# Mutating a minibinder against a Roseovarius anti-sigma factor

Let's begin with the starting design, a helical minibinder of 71 residues. It lays its first and third helices against an anti-sigma regulatory factor, a Ser/Thr protein kinase from Roseovarius.

Here is the target: MRQDGAPLVPRQRPRAVTPETAAQRLSLSTPASDLAVRDVLARIRSWLHASALTDEDRGTVEIVLAEALNNIVEHAYPADAPGEIRLDLALDQARLVCVLSDHGTALPGLRPPDGTLPAHDVARDALPEGGFGWFLIRDLADRIDYRRAAGWNHLSLELRHSRL

And here is the starting binder: HKEEMHEKLWDLIDRFKEVQKIKNPEEKKEEAKEVLKDLREYRKEFGEYFSDRVKRVADYLERKLEEIINS

Predicted complex (target, then binder):
């Protein structure tokens, strides 16, 4: 008699975008500076315009990636010694998957901020705008994963198409 | 100015998140109208001082609240 001892760990993992799914891809590396991020965002905008995404979906992707890149610039490296940001974008018919990697400081608690009012022990005159960026990322992205491995931060964002 | 502007925006964000949890459609729309009213007063009071990020959040909240009201 066979027992169906189904494991407690779910096997439903993110549907990876692969070359067999006709993915449109962009991979690049850039310094973590305001000027370099501006240039990368222009490159991303052009890449999105080559896609079949609607104007609305392109706008959503631009917001999410701008906030995510700016958060890395603001957090990961000293201002006078910016390090690398690696960006991997993969778009298919169902979703966009974005992976942003940096070799900088780990996120506090090894998790993305929850995008809420800072705790009361934060100085009132120092309420950071980075929390507003995380609110936007969390409300717009369908999936967020963060991983720290071998000294690298990996932020994975999934955005589903709003239409077929 | 800046401290108050940020505190009020966080309050509006928190209220927006609570509206999204409402199950009753009529109650949800009614609460969304209240938040939208206060967001518009917020924009009137602080709009000249918005950073780009604050403006993006305010614009996003307004769009989402209008979608709820018109659903």
């Amino acid at each position: 008699m066979r027992q169906d001892g189904a494991p407690l760990v779910p096997r439903q993992r993110p549907r990876a975008v692969t070359p067999e799914t006709a993915a449109q891809r962009l991979s690049l590396s850039t310094p973590a500076s305001d000027l370099a991020v501006r240039d990368v965002l222009a490159r991303i905008r052009s890449w999105l315009h080559a896609s079949a995404l609607t104007d609305e979906d392109r706008g959503t992707v631009e917001i999410v990636l701008a906030e995510a890149l700016n958060n890395i610039v603001e957090h990961a490296y000293p201002a006078d010694a910016p390090g690398e940001i690696r960006l991997d974008l993969a778009l298919d018919q169902a979703r966009l998957v974005c992976v942003l990697s940096d070799h900088g400081t780990a996120l506090p608690g090894l998790r993305p901020p929850d995008g809420t009012l800072p705790a009361h022990d934060v100085a009132r005159d120092a309420l950071p705008e980075g929390g507003f960026g995380w609110f936007l990322i969390r409300d717009l992205a369908d999936r967020i994963d963060y991983r720290r491995a071998a000294g690298w931060n990996h932020l994975s964002l999934e955005l589903r198409h709003s239409r077929l | 100015h800046k401290e108050e502007m940020h505190e009020k925006l966080w309050d509006l964000i928190d209220r927006f998140k609570e509206v999204q949890k409402i199950k009753n459609p009529e109650e949800k729309k009614e609460e969304a109208k209240e938040v939208l009213k206060d967001l518009r007063e917020y924009r009137k009071e602080f709009g000249e001082y918005f950073s780009d990020r604050v403006k993006r959040v305010a614009d996003y909240l307004e769009r989402k609240l209008e979608e709820i009201i018109n659903s």

Every complex we look at is a computed model, and every binding outcome is a prediction drawn from such models, with nothing measured.

The binder's first helix brings His6, Leu9, Trp10, Ile13, Phe16 and Lys17 to the interface, and its third brings Arg53, Val54, Val57, Tyr60 and Leu61. Between them they flank a target helix bearing Phe132, Phe135 and Leu136. Around that hydrophobic strip lie the target's acidic Glu67, Glu129 and Asp139. At each step, a script makes one mutation in the best design so far, and we compare the two.

## p.Tyr60Ile

We try p.Tyr60Ile, and predicted binding drops sharply. The binder's Tyr60, on the third helix, rests against the target's Phe135, Leu136, Asp139 and Leu140, and hydrogen-bonds to Asp139. Isoleucine has neither a ring nor a polar group, and either loss could matter. The variant has no reliable placement on the target, so we keep tyrosine.

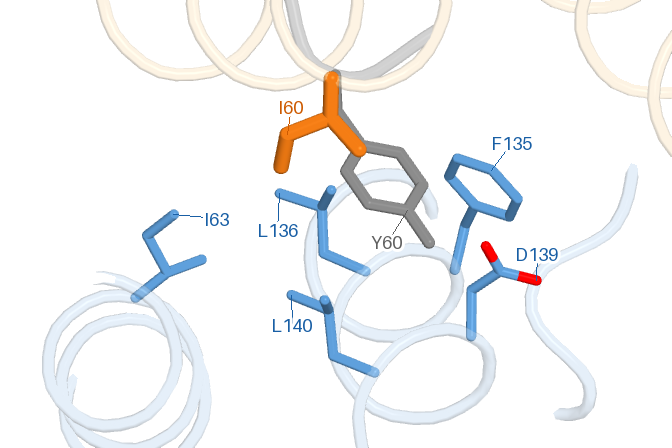
Here p.Tyr60Ile is laid onto the earlier design's pose, with the old side chain gray, the new one orange, and target residues, including Phe135, Leu136 and Asp139, blue. Each close-up shows one of several predicted models, with close polar atoms joined by dashes; some don't hold up in repeat predictions, and the text doesn't count them.

## p.Val54Ile

The p.Val54Ile change is predicted to hurt binding badly. The binder's Val54, early in the third helix, touches the target's Phe132. Isoleucine adds just one carbon, yet the model can no longer place the binder with confidence. I would infer a snug fit with little room to spare. Valine stays.

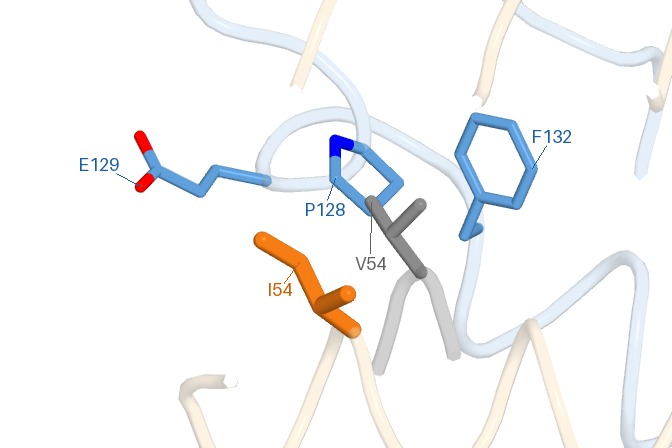
This is p.Val54Ile beside the target's Pro128, Glu129 and Phe132.

## p.Tyr60Leu

Now we make p.Tyr60Leu, and the predicted hold is far looser. Leucine generally suits a helix better than isoleucine, but it also yields no dependable complex. Neither can replace tyrosine's hydrogen bond to the target's Asp139, which suggests that hydrophobic bulk alone is insufficient here. We leave this mutation behind.

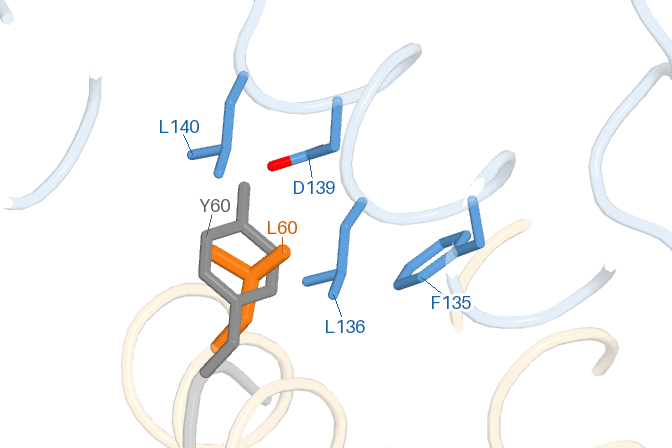
We see p.Tyr60Leu with the target's Phe135, Leu136, Asp139 and Leu140.

## p.Arg53Trp

The p.Arg53Trp variant is predicted to engage the target much less strongly than the best design so far. The binder's Arg53, on the third helix, forms salt bridges with the target's Glu67 and Glu74, hydrogen-bonds to the Glu129 backbone, and lies along Glu129, Phe132 and Gly133. With tryptophan, the binder's position becomes uncertain. A broad, rigid ring plausibly fits poorly where a flexible chain can thread through. Arginine remains.

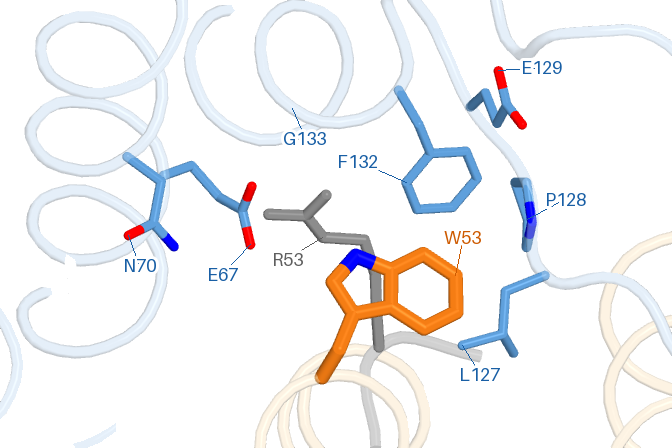
The mutation p.Arg53Trp appears among target residues including Glu67, Glu129, Phe132 and Gly133.

## p.Val57Ile

Probably, p.Val57Ile leaves the binder holding on far less tightly, according to the model. The binder's Val57 sits midway along the third helix, against the target's Phe132, Phe135 and Leu136. No trustworthy arrangement emerges for isoleucine. With those large neighbours so close, even one added carbon may crowd the interface, and we keep valine.

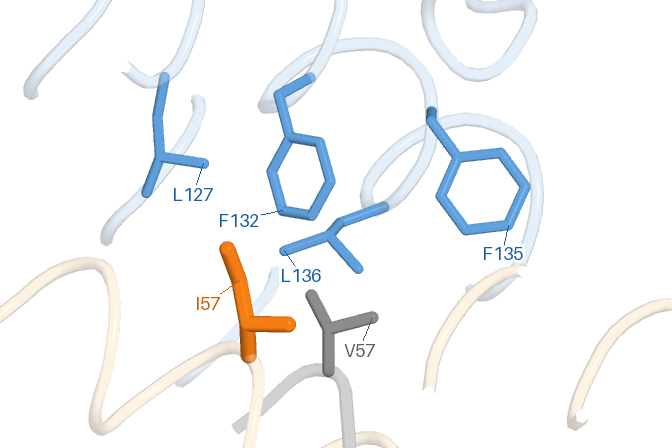
Here is p.Val57Ile with the target's Leu127, Phe132, Phe135 and Leu136.

## p.Tyr60Phe

We try p.Tyr60Phe, and modelled binding falls steeply. This comparison is clean, because phenylalanine keeps the ring and removes only the hydroxyl. Even so, the model finds no convincing way to seat the binder. That points to the hydrogen bond with the target's Asp139 as something all the nonpolar replacements miss. Tyrosine stays.

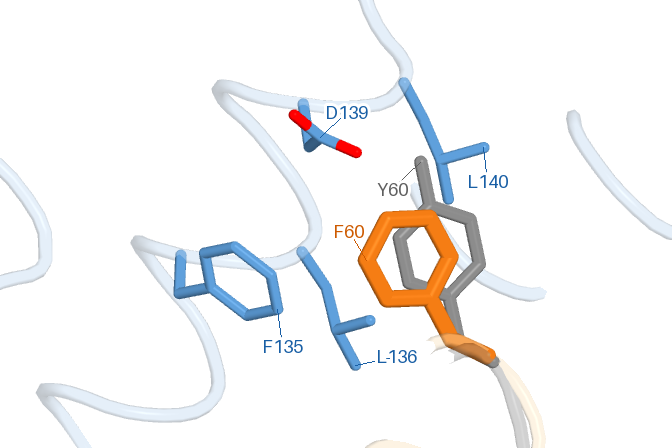
The p.Tyr60Phe variant is laid onto the earlier design's pose, near the target's Phe135, Leu136, Asp139 and Leu140.

## p.Tyr60His

The p.Tyr60His change helps predicted binding. The binder's His60 still meets the target's Phe135, Leu136 and Leu140 and still hydrogen-bonds to Asp139, though it no longer presses against that residue. Elsewhere, the binder's Arg53 settles closer against the target's Glu67.

Notice what histidine shares with tyrosine, and what isoleucine, leucine and phenylalanine lack: a hydrogen-bond donor. Its smaller ring may offer that donor with less crowding. This becomes the best design so far.

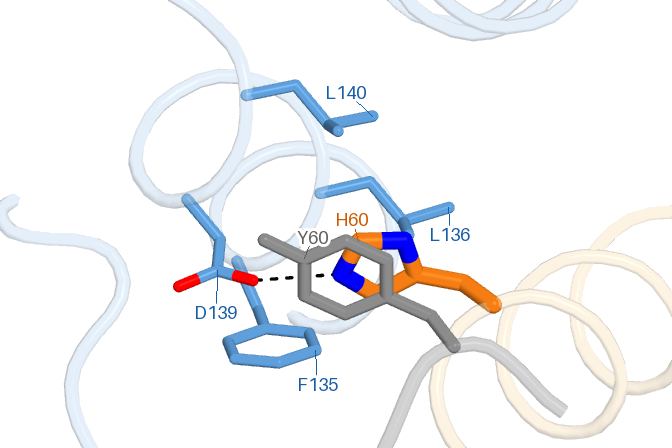
This view shows p.Tyr60His with the target's Phe135, Leu136, Asp139 and Leu140.

## p.Phe16Tyr

Next comes p.Phe16Tyr, and the computed hold is tighter. On the binder's first helix, Phe16 touches the target's Phe135. Tyrosine keeps that contact and also reaches the target's Asp139, lying against it and forming a hydrogen bond. The added hydroxyl is the likely reason for the gain, since both binder helices now tie into that aspartate. We carry Tyr16 forward with His60.

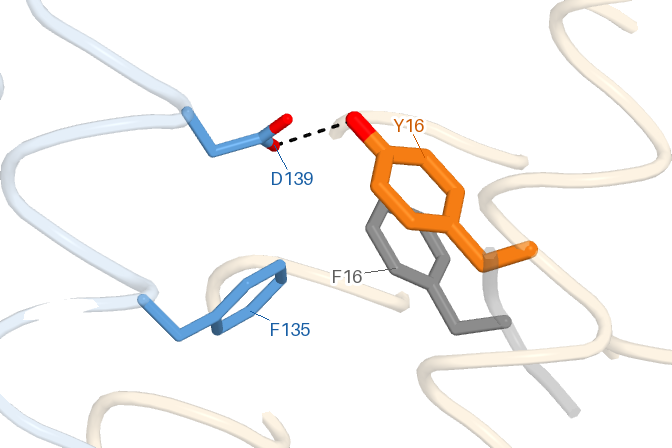
We see p.Phe16Tyr next to the target's Phe135 and Asp139.

## p.Lys17Gln

In the model, the p.Lys17Gln variant engages the target about as strongly as the best design so far. The binder's Lys17, on the first helix, leans on the target's Phe135, and glutamine does the same. The positive charge seems dispensable, but removing it gains nothing, so lysine stays.

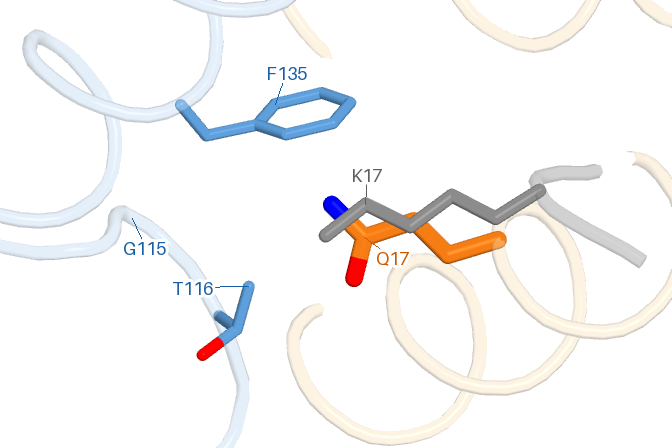
Here p.Lys17Gln is drawn with the target's Gly115, Thr116 and Phe135.

## p.Gln20Leu

Probably, p.Gln20Leu leaves predicted binding about as tight as before. The binder's Gln20, farther along the first helix, only grazes the target's Asp139, and so does leucine. A hydrophobic side chain presumably finds little to bury at this edge. We keep glutamine.

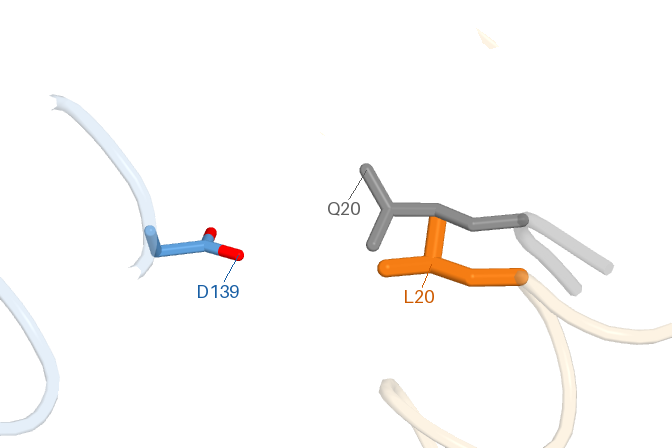
This is p.Gln20Leu near the target's Asp139.

## p.Val57Arg

We try p.Val57Arg, and binding plunges in the model, which cannot settle on a position for the binder. Arginine brings length and charge to the spot where valine nestles among the target's Phe132, Phe135 and Leu136. Burying a charge is costly, but isoleucine also fares poorly here, so limited space is the likelier shared explanation. Valine stays.

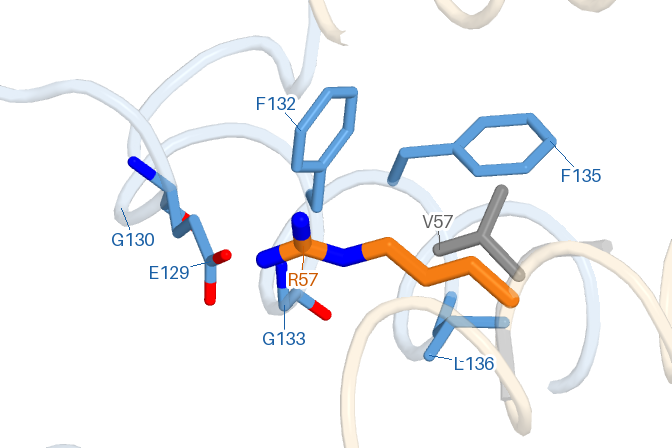
The p.Val57Arg variant is laid onto the earlier design's pose, among target residues including Phe132, Phe135 and Leu136.

## p.Arg53Thr

The p.Arg53Thr change is predicted to help binding. The binder gives up arginine's salt bridges to the target's Glu67 and Glu74, along with its contacts to Glu129 and Gly133. In their place, Thr53 hydrogen-bonds to the target's Glu67 and fits against Glu67 and Phe132. The binder's Arg56 also gains contact with the target's Ile63.

So a salt bridge need not be the best use of a position. A compact polar residue may let the helix sit more comfortably, which would also fit the poor result with tryptophan. We carry Thr53 forward.

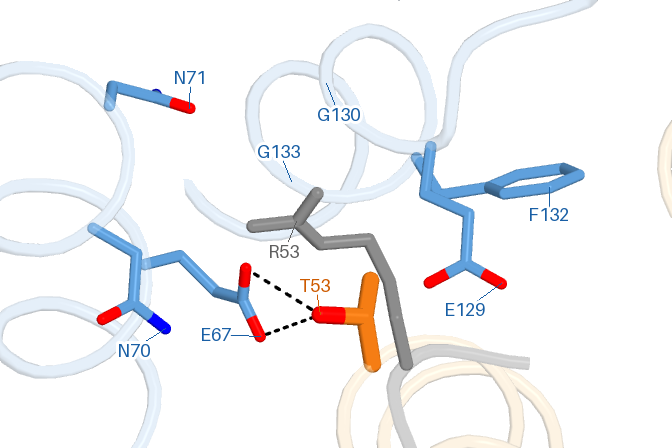
Here is p.Arg53Thr among target residues including Glu67, Asn70, Glu129 and Phe132.

## p.Glu7Asp

Now we make p.Glu7Asp, and the predicted hold is neither tighter nor looser. The binder's Glu7, on the first helix, forms a salt bridge with Arg124 in a target loop. The shorter aspartate makes no lasting contact with the target. That bridge apparently contributes little, perhaps because water competes for both charges. We retain glutamate.

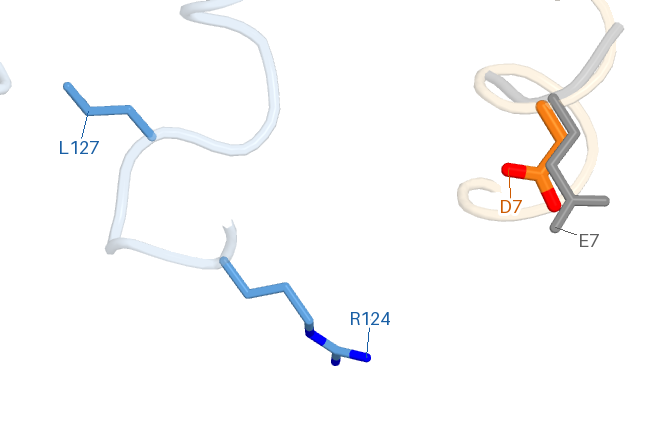
We see p.Glu7Asp with the target's Arg124 and Leu127.

## p.His6Tyr

The p.His6Tyr variant is expected to engage the target about as strongly as the best design so far. Both rings, early in the binder's first helix, contact the target's Leu127, Glu129 and Phe132 and hydrogen-bond to Glu129. Tyrosine loses histidine's hydrogen bond to the Leu127 backbone, with no evident cost. Either polar ring seems to serve, and histidine stays.

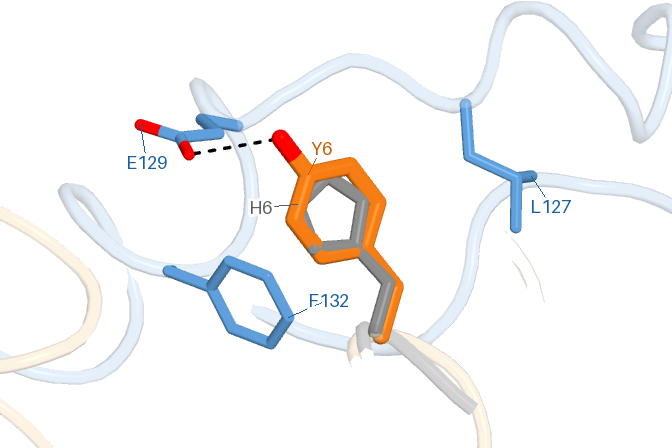
This view shows p.His6Tyr beside the target's Leu127, Glu129 and Phe132.

## p.Lys17Glu

Probably, p.Lys17Glu leaves the binder holding on just as tightly, by the model's estimate. Where lysine rests on the target's Phe135, glutamate merely brushes Thr116 and Phe135. Positive, neutral and negative side chains all fare alike here, suggesting that this position bears little of the load. We keep lysine.

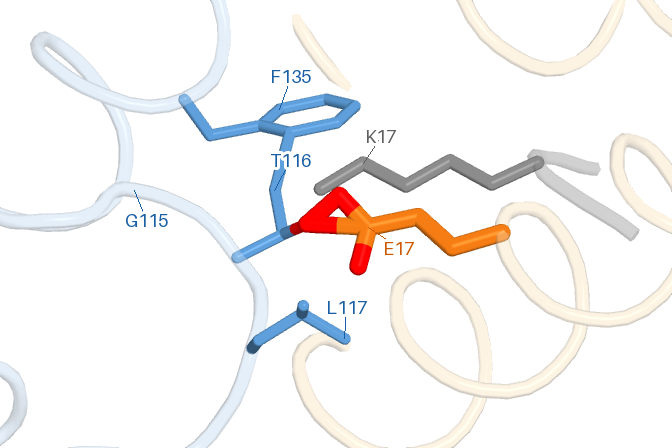
Here p.Lys17Glu appears with the target's Gly115, Thr116, Leu117 and Phe135.

## p.Thr53His

We try p.Thr53His, and predicted binding drops. Histidine preserves the hydrogen bond to the target's Glu67, but trades threonine's close fit against Glu67 and Phe132 for contact with Glu129. The binder's Arg56 also loses touch with the target's Ile63. The hydrogen bond alone thus seems insufficient, and threonine's advantage over histidine, arginine and tryptophan may lie in its small size. Threonine stays.

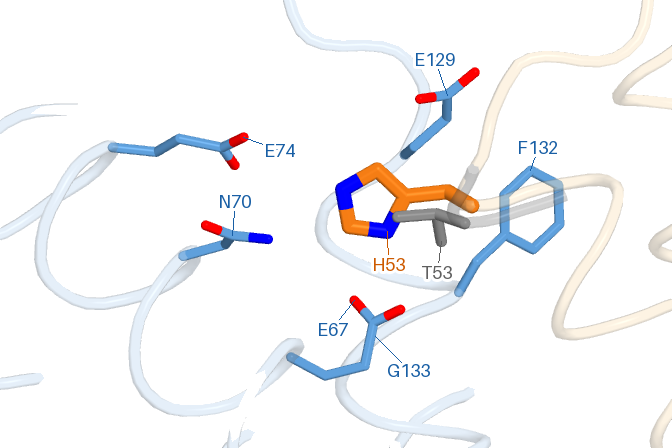
This is p.Thr53His among target residues including Glu67, Glu74, Glu129 and Phe132.

## p.Leu9Trp

The p.Leu9Trp change severely hurts modelled binding. The binder's Leu9, on the first helix, sits against the target's Phe132, and with tryptophan no credible complex emerges. The binder already surrounds that phenylalanine closely, so there is probably no room for a double ring. We keep leucine.

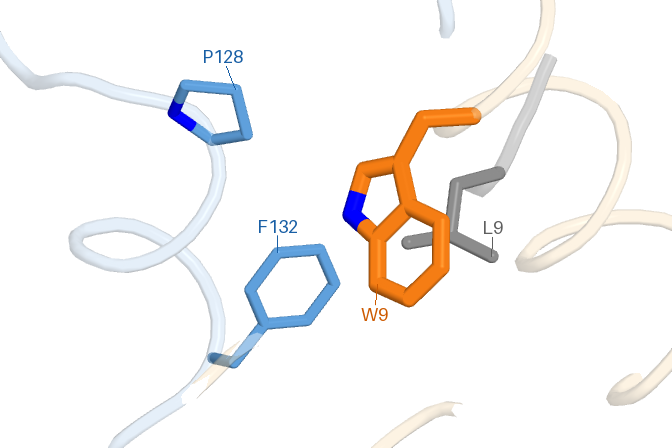
We see p.Leu9Trp beside the target's Pro128 and Phe132.

## p.Arg63Ile

Next comes p.Arg63Ile, and the computed hold is essentially unchanged. The binder's Arg63, on the third helix, forms a salt bridge with the target's Glu56, whereas isoleucine has no persistent partner on the target. Elsewhere, the binder's Glu3 comes near the like-charged Asp125 of the target. Neither shift appears to matter much, and arginine stays.

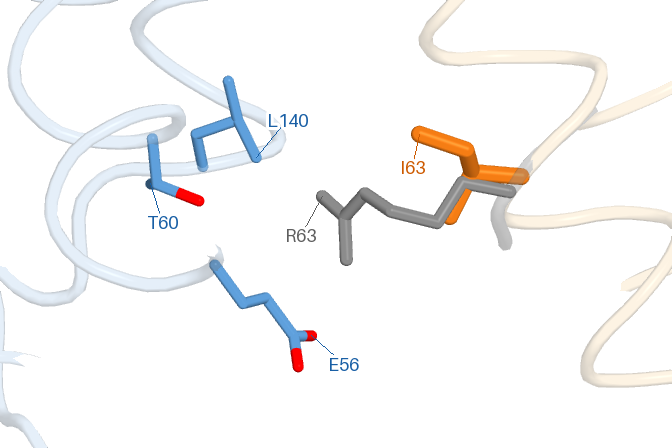
Here is p.Arg63Ile with the target's Glu56, Thr60 and Leu140.

## The resulting design

The best design overall is p.Phe16Tyr + p.Arg53Thr + p.Tyr60His. It is predicted to bind far better than the starting design, and its interface is modelled with confidence.

Its sequence is: HKEEMHEKLWDLIDRYKEVQKIKNPEEKKEEAKEVLKDLREYRKEFGEYFSDTVKRVADHLERKLEEIINS

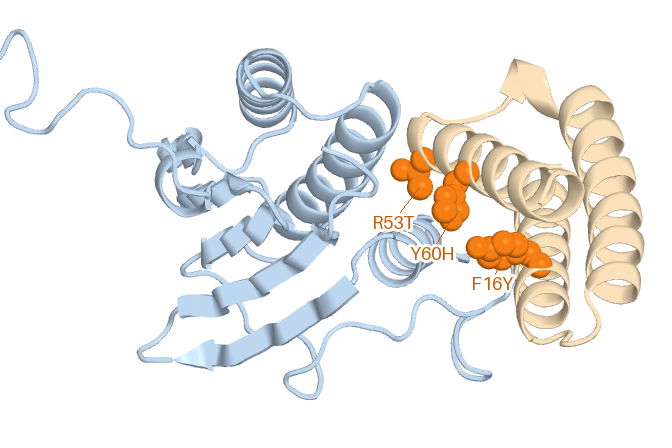
The whole final complex shows the target in pale blue, the binder in pale orange, and the side chains changed by p.Phe16Tyr + p.Arg53Thr + p.Tyr60His as orange spheres.

## What this target wants from a binder

The predictions favor a close hydrophobic fit around the target's Phe132, Phe135 and Leu136. On the binder, that means leucine at position 9 and valine at 54 and 57, where every larger replacement tried is heavily penalized. The binder's Trp10, Ile13 and Leu61 complete this surface, although no step tests them.

Beside that core, the predictions favor rings that can donate a hydrogen bond to the target's Asp139: tyrosine at binder position 16, and histidine, ahead of tyrosine, at 60. At binder position 53 they favor a small polar residue, threonine, which meets both Glu67 and Phe132 of the target.

The rim looks more forgiving. Binder position 6 accepts histidine or tyrosine, and the mutations tried at 7, 17, 20 and 63 leave predicted binding about level, even when a salt bridge goes. What the models advise against is extra bulk at binder positions 9, 54 and 57, a ring at 53, and a purely nonpolar side chain at 60.